Mutating a nanobody against a Streptomyces ANTAR domain-containing protein

Target, the ANTAR domain-containing protein: MSSPPTSPLDERDEMEALRRECEHLRAAVGAHEAVDQAIGVIVAVGRVEPAVAWDVLREVSMNRNRKLRLVADTLVAWASGRGELPDDVRRELRVRLASALRPT

Starting nanobody, numbered sequentially along the chain: QVQLVESGGGLVQPGGSLRLSCAASGSISSLTPMGWYRQAPGKQRELVAHIVAFDATNYADSVKGRFTISRDNAKNTVYLQMNSLKPEDTAVYYCNEVPSPSERRLRGGGEGGGSWGQGTQVTVSS

In silico complex, binder last:
């Protein structure tokens, strides 16, 4: 016998598990893409290094108690001309960028 | 190509005030990072203050609390309000766009490269 017997119920359970795993992976990829795009927006408008832009993005998410992905989506949409930044996000961005900049 | 012209300098006593203006020949986006720089005799040009997106600002430690950078997008003008002036503030003041981190690395980290106007002289002396 080359493998254990497989029933239609076993195959259905395996397909559901794979579908669930694919959904989780797709969600993770989508969140990563949005965060990377938002980092690029902050680099451009703040003239800061990417690591600094990541810190700014993370701090905005934490200080405003907004999910990181949602802050990133909002920034990308704003940069693309598809909406306004919420006032609390815009003010926090100002504070975080000002703290991140150091004239020499 | 946008040209920037500095004005508002002059001779002032210690403790005095001046407001510098940086007028652009064309439109500058409100998101464009702009800075004020100064060069004292025998010294390299240094960044004094800058304003970036969302009107985030920062200042050199030597001027913090005394100088204020601002911009008026309707007039395509960036300002530097200088209060409580000291003899150490004597320099030629310039405005320019703040270079990206990549541009700064390419230039060797200094403020000596790029295109600069004539600037405006500020002299603080009794």
């Amino acid at each position: 016998m080359s493998s254990p017997p497989t029933s239609p119920l076993d195959e259905r359970d395996e397909m559901e598990a794979l579908r669930r795993e694919c959904e989780h992976l797709r969600a993770a990829v989508g969140a990563h893409e949005a965060v990377d795009q938002a980092i690029g927006v902050i680099v451009a408008v703040g003239r800061v290094e990417p690591a600094v832009a990541w810190d700014v993005l993370r701090e905005v998410s934490m200080n405003r108690n907004r999910k990181l992905r949602l802050v990133a989506d909002t920034l990308v949409a704003w940069a693309s001309g598809r909406g306004e930044l919420p006032d609390d996000v815009r003010r926090e961005l100002r504070v975080r960028l000002a703290s991140a900049l150091r004239p020499t | 190509q946008v040209q920037l012209v500095e004005s508002g300098g002059g001779l002032v006593q210690p403790g005095g005030s001046l407001r510098l203006s940086c007028a652009a020949s064309g439109s500058i986006s409100s998101l464009t990072p702009m800075g004020w720089y100064r060069q004292a005799p025998g010294k390299q040009r240094e960044l004094v203050a800058h304003i970036v997106a969302f009107d985030a600002t920062n200042y050199a430690d030597s001027v913090k609390g005394r100088f204020t950078i601002s911009r008026d997008n309707a007039k395509n003008t960036v300002y530097l309000q200088m209060n409580s002036l000291k003899p150490e503030d004597t320099a030629v003041y310039y405005c320019n766009e703040v270079p990206s981190p990549s541009e700064r690395r390419l230039r060797g980290g200094g403020e000596g490269g790029g295109s600069w106007g004539q600037g405006t002289q500020v002299t603080v002396s009794s």

All structures here are computed rather than measured, so every effect on binding is a prediction.

1. The first mutant has arginine in place of Ala53 and threonine in place of Pro101. Ala53 rests on target Val45, their backbones hydrogen-bonded, while Pro101 lies against target Arg47, Val48 and Glu49. Predicted binding is sharply reduced, and the starting nanobody remains the working design. No reliable pose emerges; arginine may be too bulky beside Val45, but either mutation could be responsible.

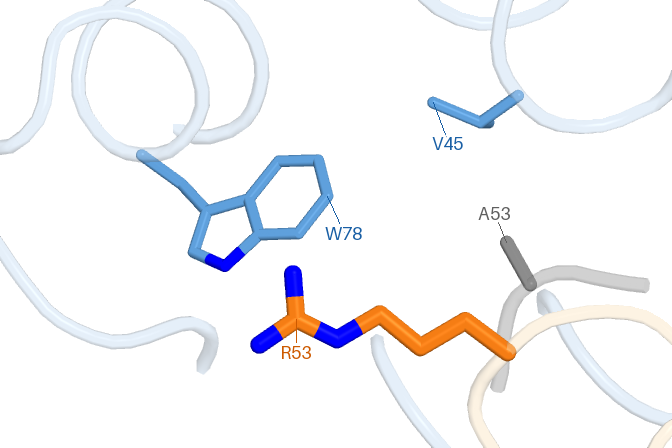
Arginine (orange) in place of Ala53 (gray), overlaid on the earlier pose, with target Val45 and Trp78 (blue). Dashes in these pictures mark polar contacts in a single prediction; the text goes by what most predictions agree on, which may be fewer bonds.

2. Aspartate goes in place of Pro33, which contacts target Arg47, and glutamine in place of Asp55, which grazes target Arg94. The mutant ranks far worse and is dropped. Aspartate could in principle pair with Arg47, but the modelled complex is too uncertain to interpret.

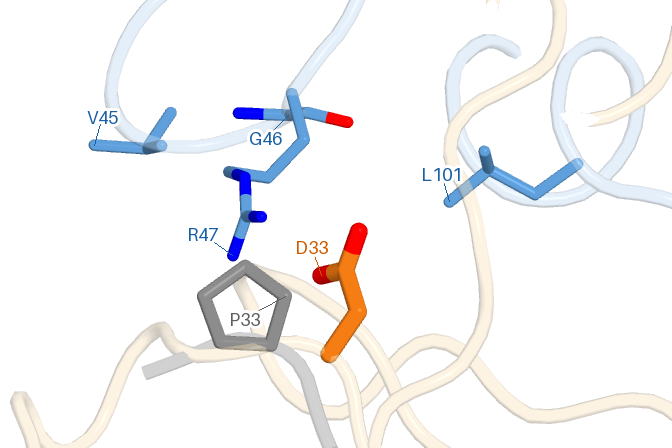
Aspartate in place of Pro33, with target Val45, Gly46, Arg47 and Leu101.

3. Isoleucine stands in place of Asn58, which touches target Leu101 and hydrogen-bonds to the backbone of target Ala98 and Leu101. Predicted binding is essentially unchanged, and Asn58 stays. Isoleucine lies against both residues, so nonpolar contact may offset the missing bonds and the packing lost at binder positions 50, 52 and 54.

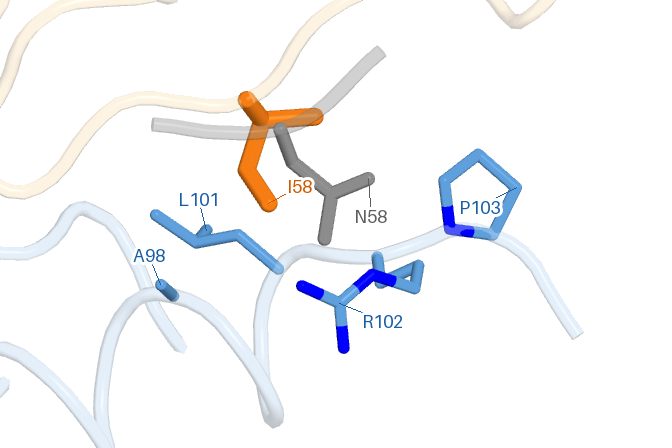
Isoleucine in place of Asn58, with target Ala98 and Leu101 to Pro103.

4. This mutant carries tyrosine in place of His50, a neighbor of target Leu101, and glutamate in place of Ala56, which sits against Arg94, Leu97 and Ala98 on a target helix. Computed binding goes down steeply, and neither is kept. There is no trustworthy pose, so crowding by the larger side chains is only a guess.

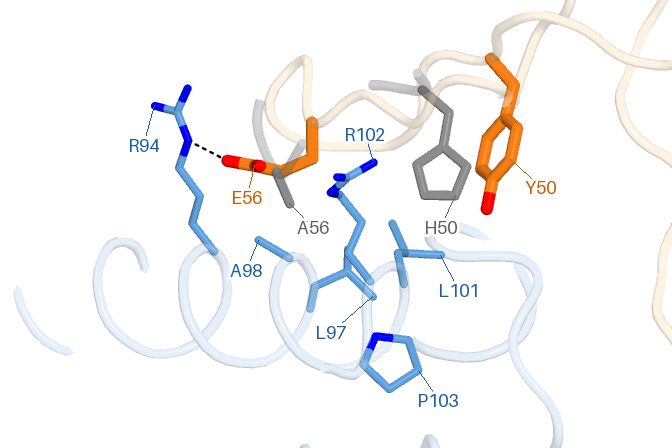
Tyrosine in place of His50 and glutamate in place of Ala56, with target Arg94, Leu97, Ala98 and Leu101.

5. In CDR3, phenylalanine goes in place of Pro99, which skims target Arg47, and leucine in place of Arg105, which forms a salt bridge with target Glu49. The mutant is inferior by the score and is set aside. Binder Phe99 and Glu97 now contact Arg47, and binder Ser102 hydrogen-bonds to Glu49. These gains apparently cannot make up for the missing salt bridge and binder Pro101 leaving target Arg47 and Val48.

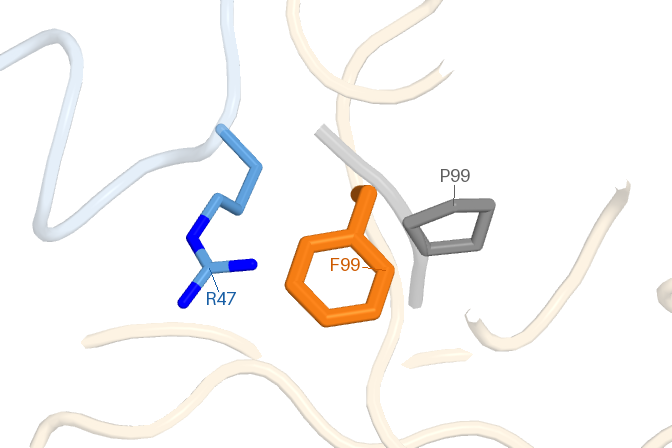
Phenylalanine in place of Pro99, with target Arg47.

6. Arginine goes in place of Leu31, which leans on target Trp78 from CDR1, and alanine in place of Pro101, which covers the target loop from Arg47 to Glu49. Predicted binding is improved, and this becomes the working design. Arg31 contacts target Trp78 and Ala79 and hydrogen-bonds to their backbone, while Ala101 retains Val48 and Glu49. The new bonds or a less constrained CDR3 could explain the gain; neither mutation is isolated.

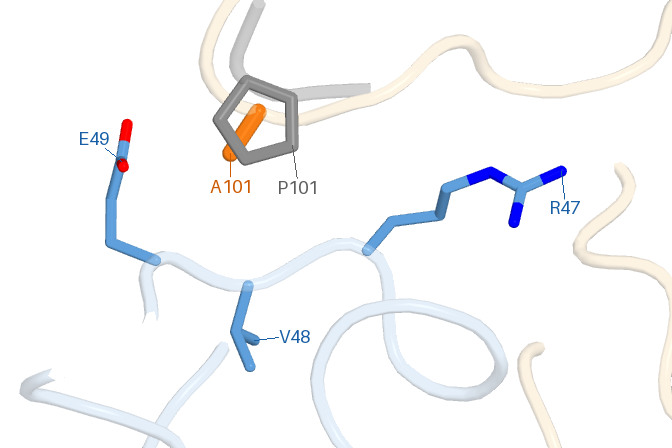
Alanine in place of Pro101, with target Arg47, Val48 and Glu49.

7. Next come leucine in place of Pro99, at the edge of target Arg47, and proline in place of Ala101, against target Val48 and Glu49. The pair ranks worse and is discarded. Leu99 still only brushes Arg47, and although Pro101 regains that contact, binder Arg104 loses its hydrogen bond to the Arg47 backbone. A changed loop shape may be the cost.

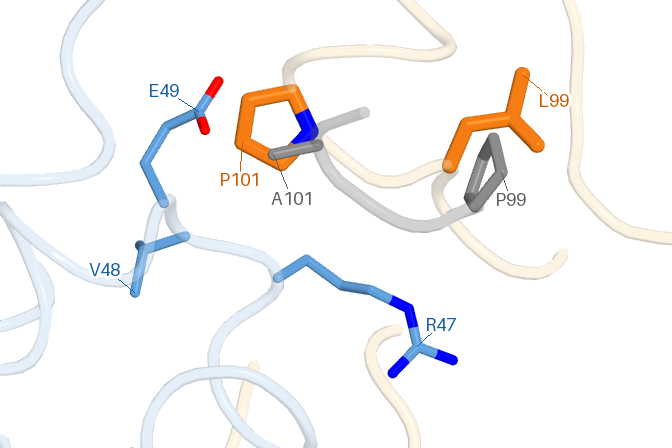
Leucine in place of Pro99 and proline in place of Ala101, with target Arg47 to Glu49.

8. The mutant has phenylalanine in place of Pro33 and lysine in place of Pro99; both prolines meet target Arg47, the second only faintly. Computed binding goes down, so both prolines stay. Phe33 reaches target Arg47 and Leu101, while Lys99 finds no lasting partner. Despite some gains nearby, binder Ala53 loses its backbone bond to target Val45 and binder Val52 leaves Leu101, suggesting that the ring displaces CDR2.

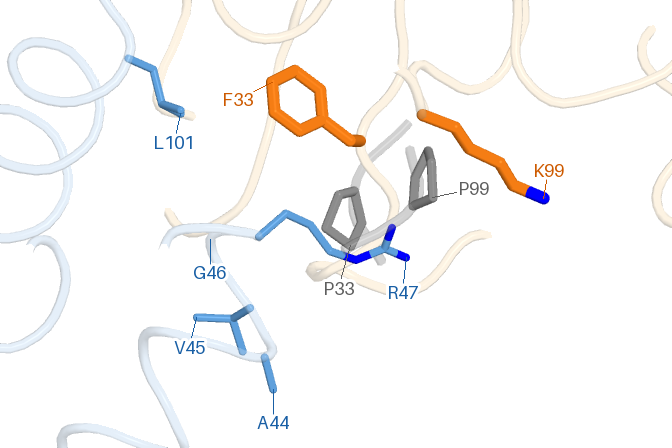
Phenylalanine in place of Pro33 and lysine in place of Pro99, with target Ala44 to Arg47 and Leu101.

9. Tyrosine in place of Pro33, beside target Arg47, accompanies isoleucine in place of Val52, which touches target Gly46 and Leu101. Predicted binding is greatly reduced, and the working design stands. The mutant cannot be placed with confidence; added bulk at these positions is a plausible cause.

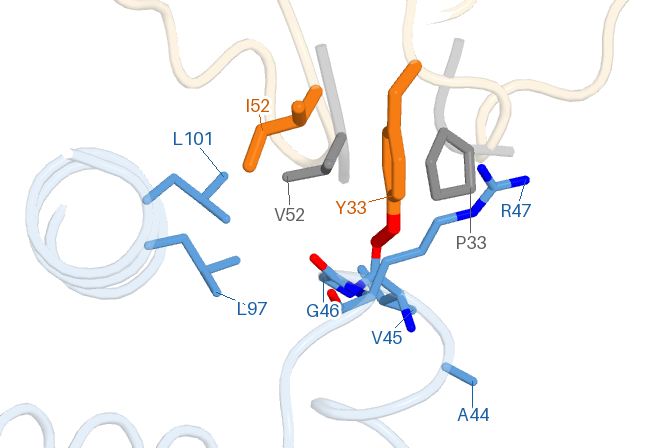
Tyrosine in place of Pro33 and isoleucine in place of Val52, with target Gly46, Arg47, Leu97 and Leu101.

10. Methionine goes in place of His50, which only brushes target Leu101. This mutant is superior by the score and becomes the working design. Met50 lightly touches target Leu101, Arg102 and Pro103, and binder Glu97 gains a salt bridge with target Arg47. A flexible, nonpolar side chain probably suits the leucine and proline, though the benefit may be partly indirect.

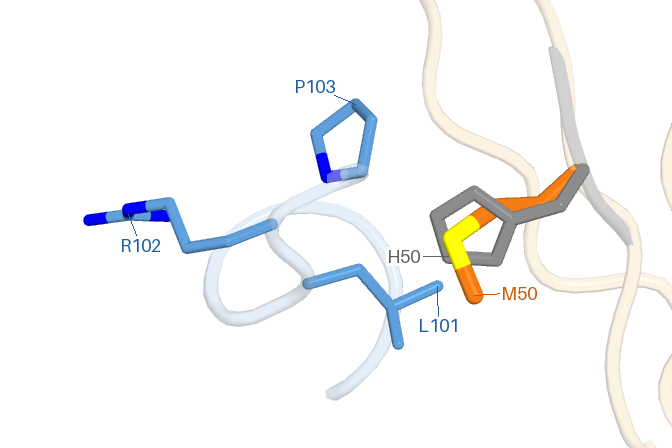
Methionine in place of His50, the old binder overlaid on the new pose, with target Leu101 to Pro103.

11. Tyrosine stands in place of Glu111, a CDR3 residue without a stable target contact. Predicted binding is about unchanged, and Glu111 is retained. The ring just reaches target Pro103 and the binder's Glu97 salt bridge disappears, suggesting that neither interaction is decisive.

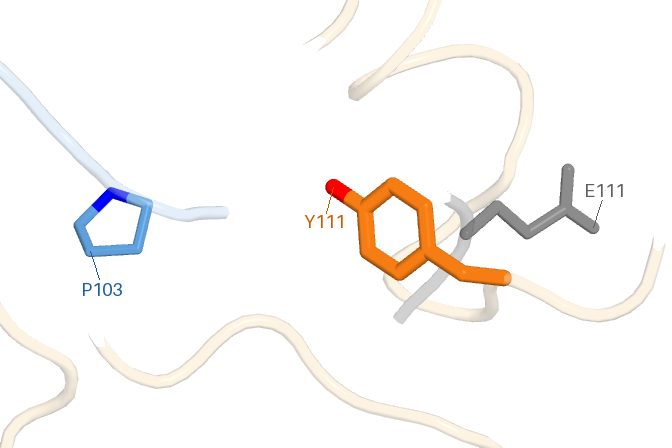
Tyrosine in place of Glu111, with target Pro103.

12. Histidine goes in place of both Met50, which skims target Leu101 to Pro103, and Tyr59, which grazes Pro103. The mutant ranks worse and is not adopted. His50 brushes only Leu101, His59 has no steady partner, and binder Asn58 loses its bond to the Leu101 backbone. This fits the earlier preference for methionine, though position 59 may contribute.

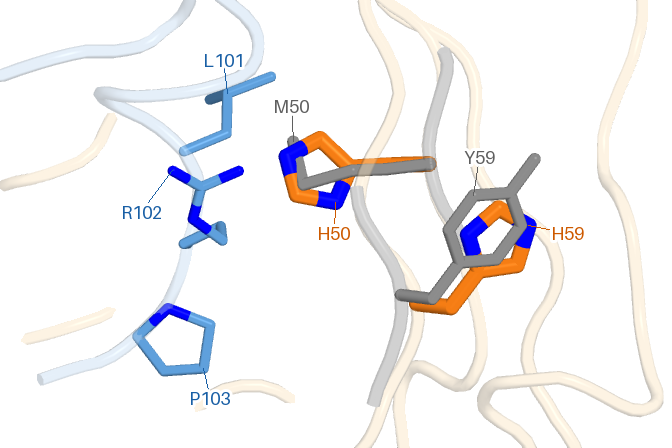
Histidine in place of Met50 and Tyr59, with target Leu101 to Pro103.

13. Leucine goes in place of Arg31, which bonds to the backbone of target Trp78 and Ala79, and proline in place of Ala101, next to target Val48 and Glu49. Computed binding goes down, leaving the working design as it is. Leu31 contacts target Val45 and Trp78 without hydrogen bonds, while Pro101 adds target Arg47 and binder Arg104 loses its bond there. Either polar loss could matter.

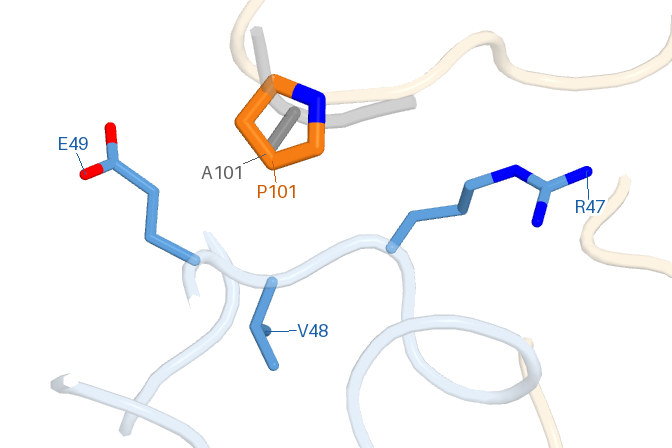
Proline in place of Ala101, with target Arg47 to Glu49.

14. This mutant has asparagine in place of Thr32, which has no regular target contact, and methionine in place of Arg104, which hydrogen-bonds to the backbone of target Arg47, Arg102 and Pro103. Predicted binding is reduced, and both are dropped. Asn32 remains unengaged and Met104 merely grazes Arg47, which gains a backbone bond from binder Pro99 but loses its salt bridge with binder Glu97. Methionine cannot donate arginine's side-chain hydrogen bonds, the likeliest explanation.

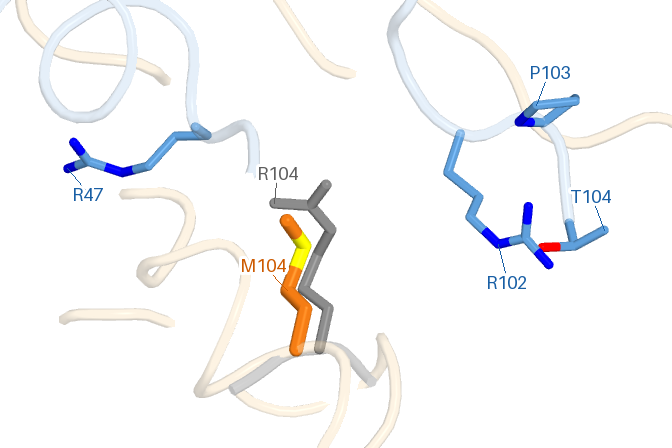
Methionine in place of Arg104, with target Arg47 and Arg102 to Thr104.

15. Isoleucine in place of Arg31, the hydrogen-bond partner of target Trp78 and Ala79, comes with proline in place of Ala101, beside target Val48 and Glu49. The result is inferior by the score and is not kept. Ile31 only rests on Trp78, and Pro101 spans target Arg47 to Glu49. Each mutant restoring this proline has ranked worse, which casts suspicion on it, though it never changes alone.

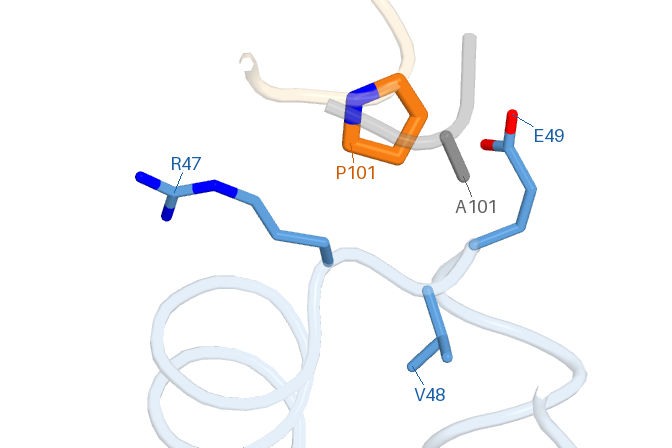
Proline in place of Ala101, with target Arg47, Val48 and Glu49.

16. Methionine goes in place of Ala53, backbone-bonded to target Val45, and aspartate in place of Ser100, which lightly touches target Arg47. The mutant ranks far worse and is discarded. Met53 keeps the bond and adds target Trp78, while Asp100 still skims Arg47. The contacts do not explain the drop, although both mutants enlarging position 53 fare badly.

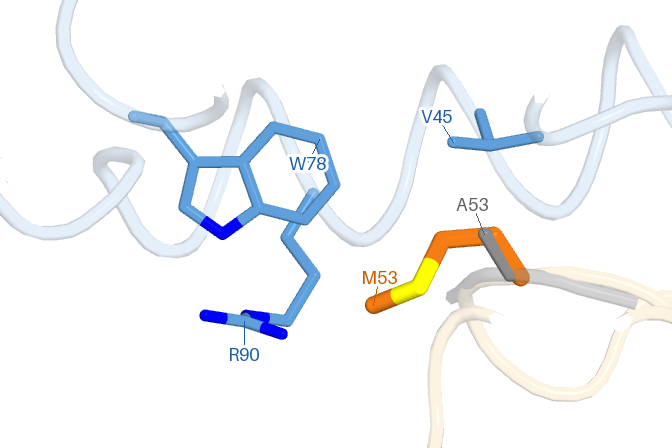
Methionine in place of Ala53, with target Val45, Trp78 and Arg90.

17. Lysine goes in place of Arg31, bonded to target Trp78 and Ala79, and aspartate in place of Glu103, which makes no lasting contact. Computed binding holds roughly level, and the working design stays. Lys31 lies against both target residues without the hydrogen bonds, so a long, positive side chain may matter more than those bonds.

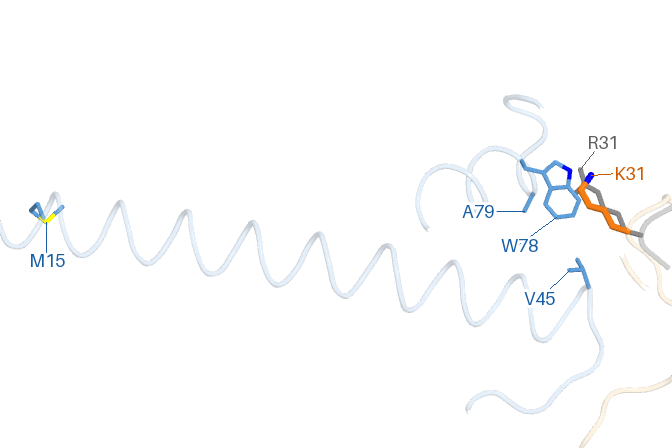
Lysine in place of Arg31, with target Met15, Val45, Trp78 and Ala79.

18. Proline goes in place of Val52, which contacts target Gly46, Leu97 and Leu101, and leucine in place of Phe54, which nestles among target Trp78, Leu85, Arg90, Leu93 and Arg94. Predicted binding is severely reduced, and neither is carried forward. No dependable pose results. Leucine may underfill the pocket, or proline may distort the CDR2 backbone.

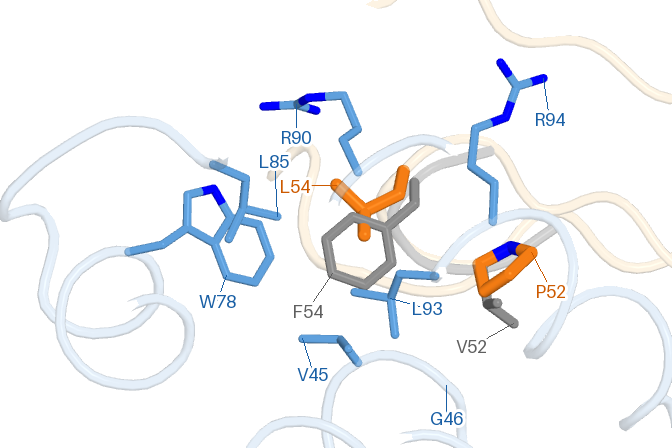
Proline in place of Val52 and leucine in place of Phe54, with target Gly46, Trp78, Leu85, Leu93 and Arg94.

19. The mutant has alanine in place of Pro33, against target Arg47, and lysine in place of Thr57, which grazes target Ala98 and Leu101. It ranks better and becomes the working design. Both new residues make the same contacts as the old, leaving the gain unexplained and attributable only to the pair.

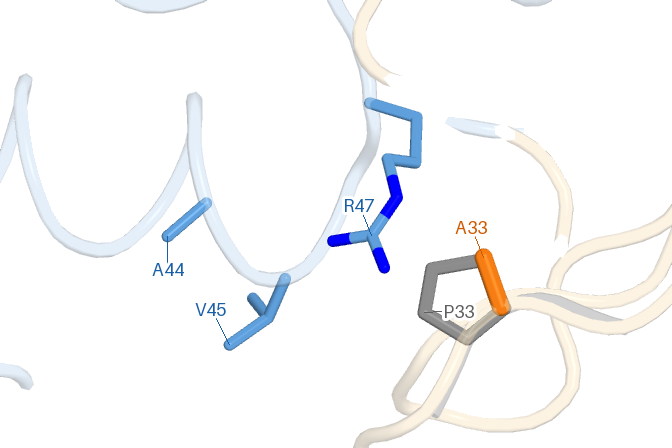
Alanine in place of Pro33, with target Ala44, Val45 and Arg47.

Mutant 19 is the best design overall, carrying Arg31, Ala33, Met50, Lys57 and Ala101. It ranks far better than the start, and its interface is predicted with confidence.

Final sequence: QVQLVESGGGLVQPGGSLRLSCAASGSISSRTAMGWYRQAPGKQRELVAMIVAFDAKNYADSVKGRFTISRDNAKNTVYLQMNSLKPEDTAVYYCNEVPSASERRLRGGGEGGGSWGQGTQVTVSS

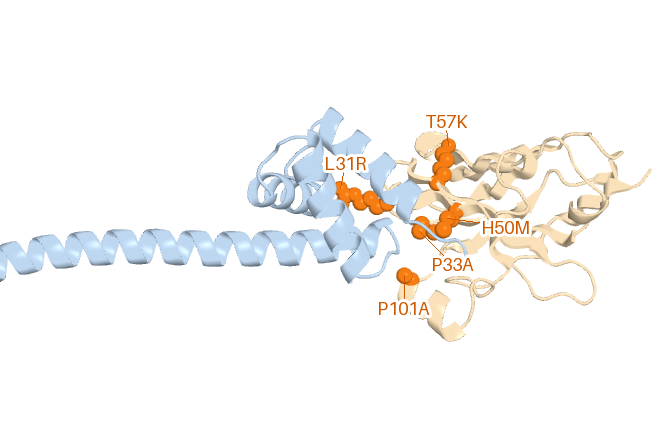
The final complex, with the target pale blue, the binder pale orange and the side chains that differ from the start as orange spheres.

The predictions favor a CDR2 that fits closely against the target's helices. Binder Phe54 fills a largely nonpolar pocket around target Trp78, Leu85, Leu93 and Leu97, flanked by the binder's compact Val52, Ala53 and Ala56, with Ala53 backbone-bonded to target Val45. Near target Leu101, methionine is preferred to histidine at binder position 50, while position 58 accepts asparagine or isoleucine. In CDR1, the better designs have a long, positive residue at 31 and a small one at 33. In CDR3, they combine Ala101 with Arg104 for the target backbone and Arg105 for target Glu49.

The predictions disfavor added bulk at binder positions 33, 53 and 56, aspartate at 33, proline at 101, disruption of the Val52 and Phe54 pair, and loss of Arg104 or Arg105. These cautions come from paired mutations, so the blame on any single position remains an inference.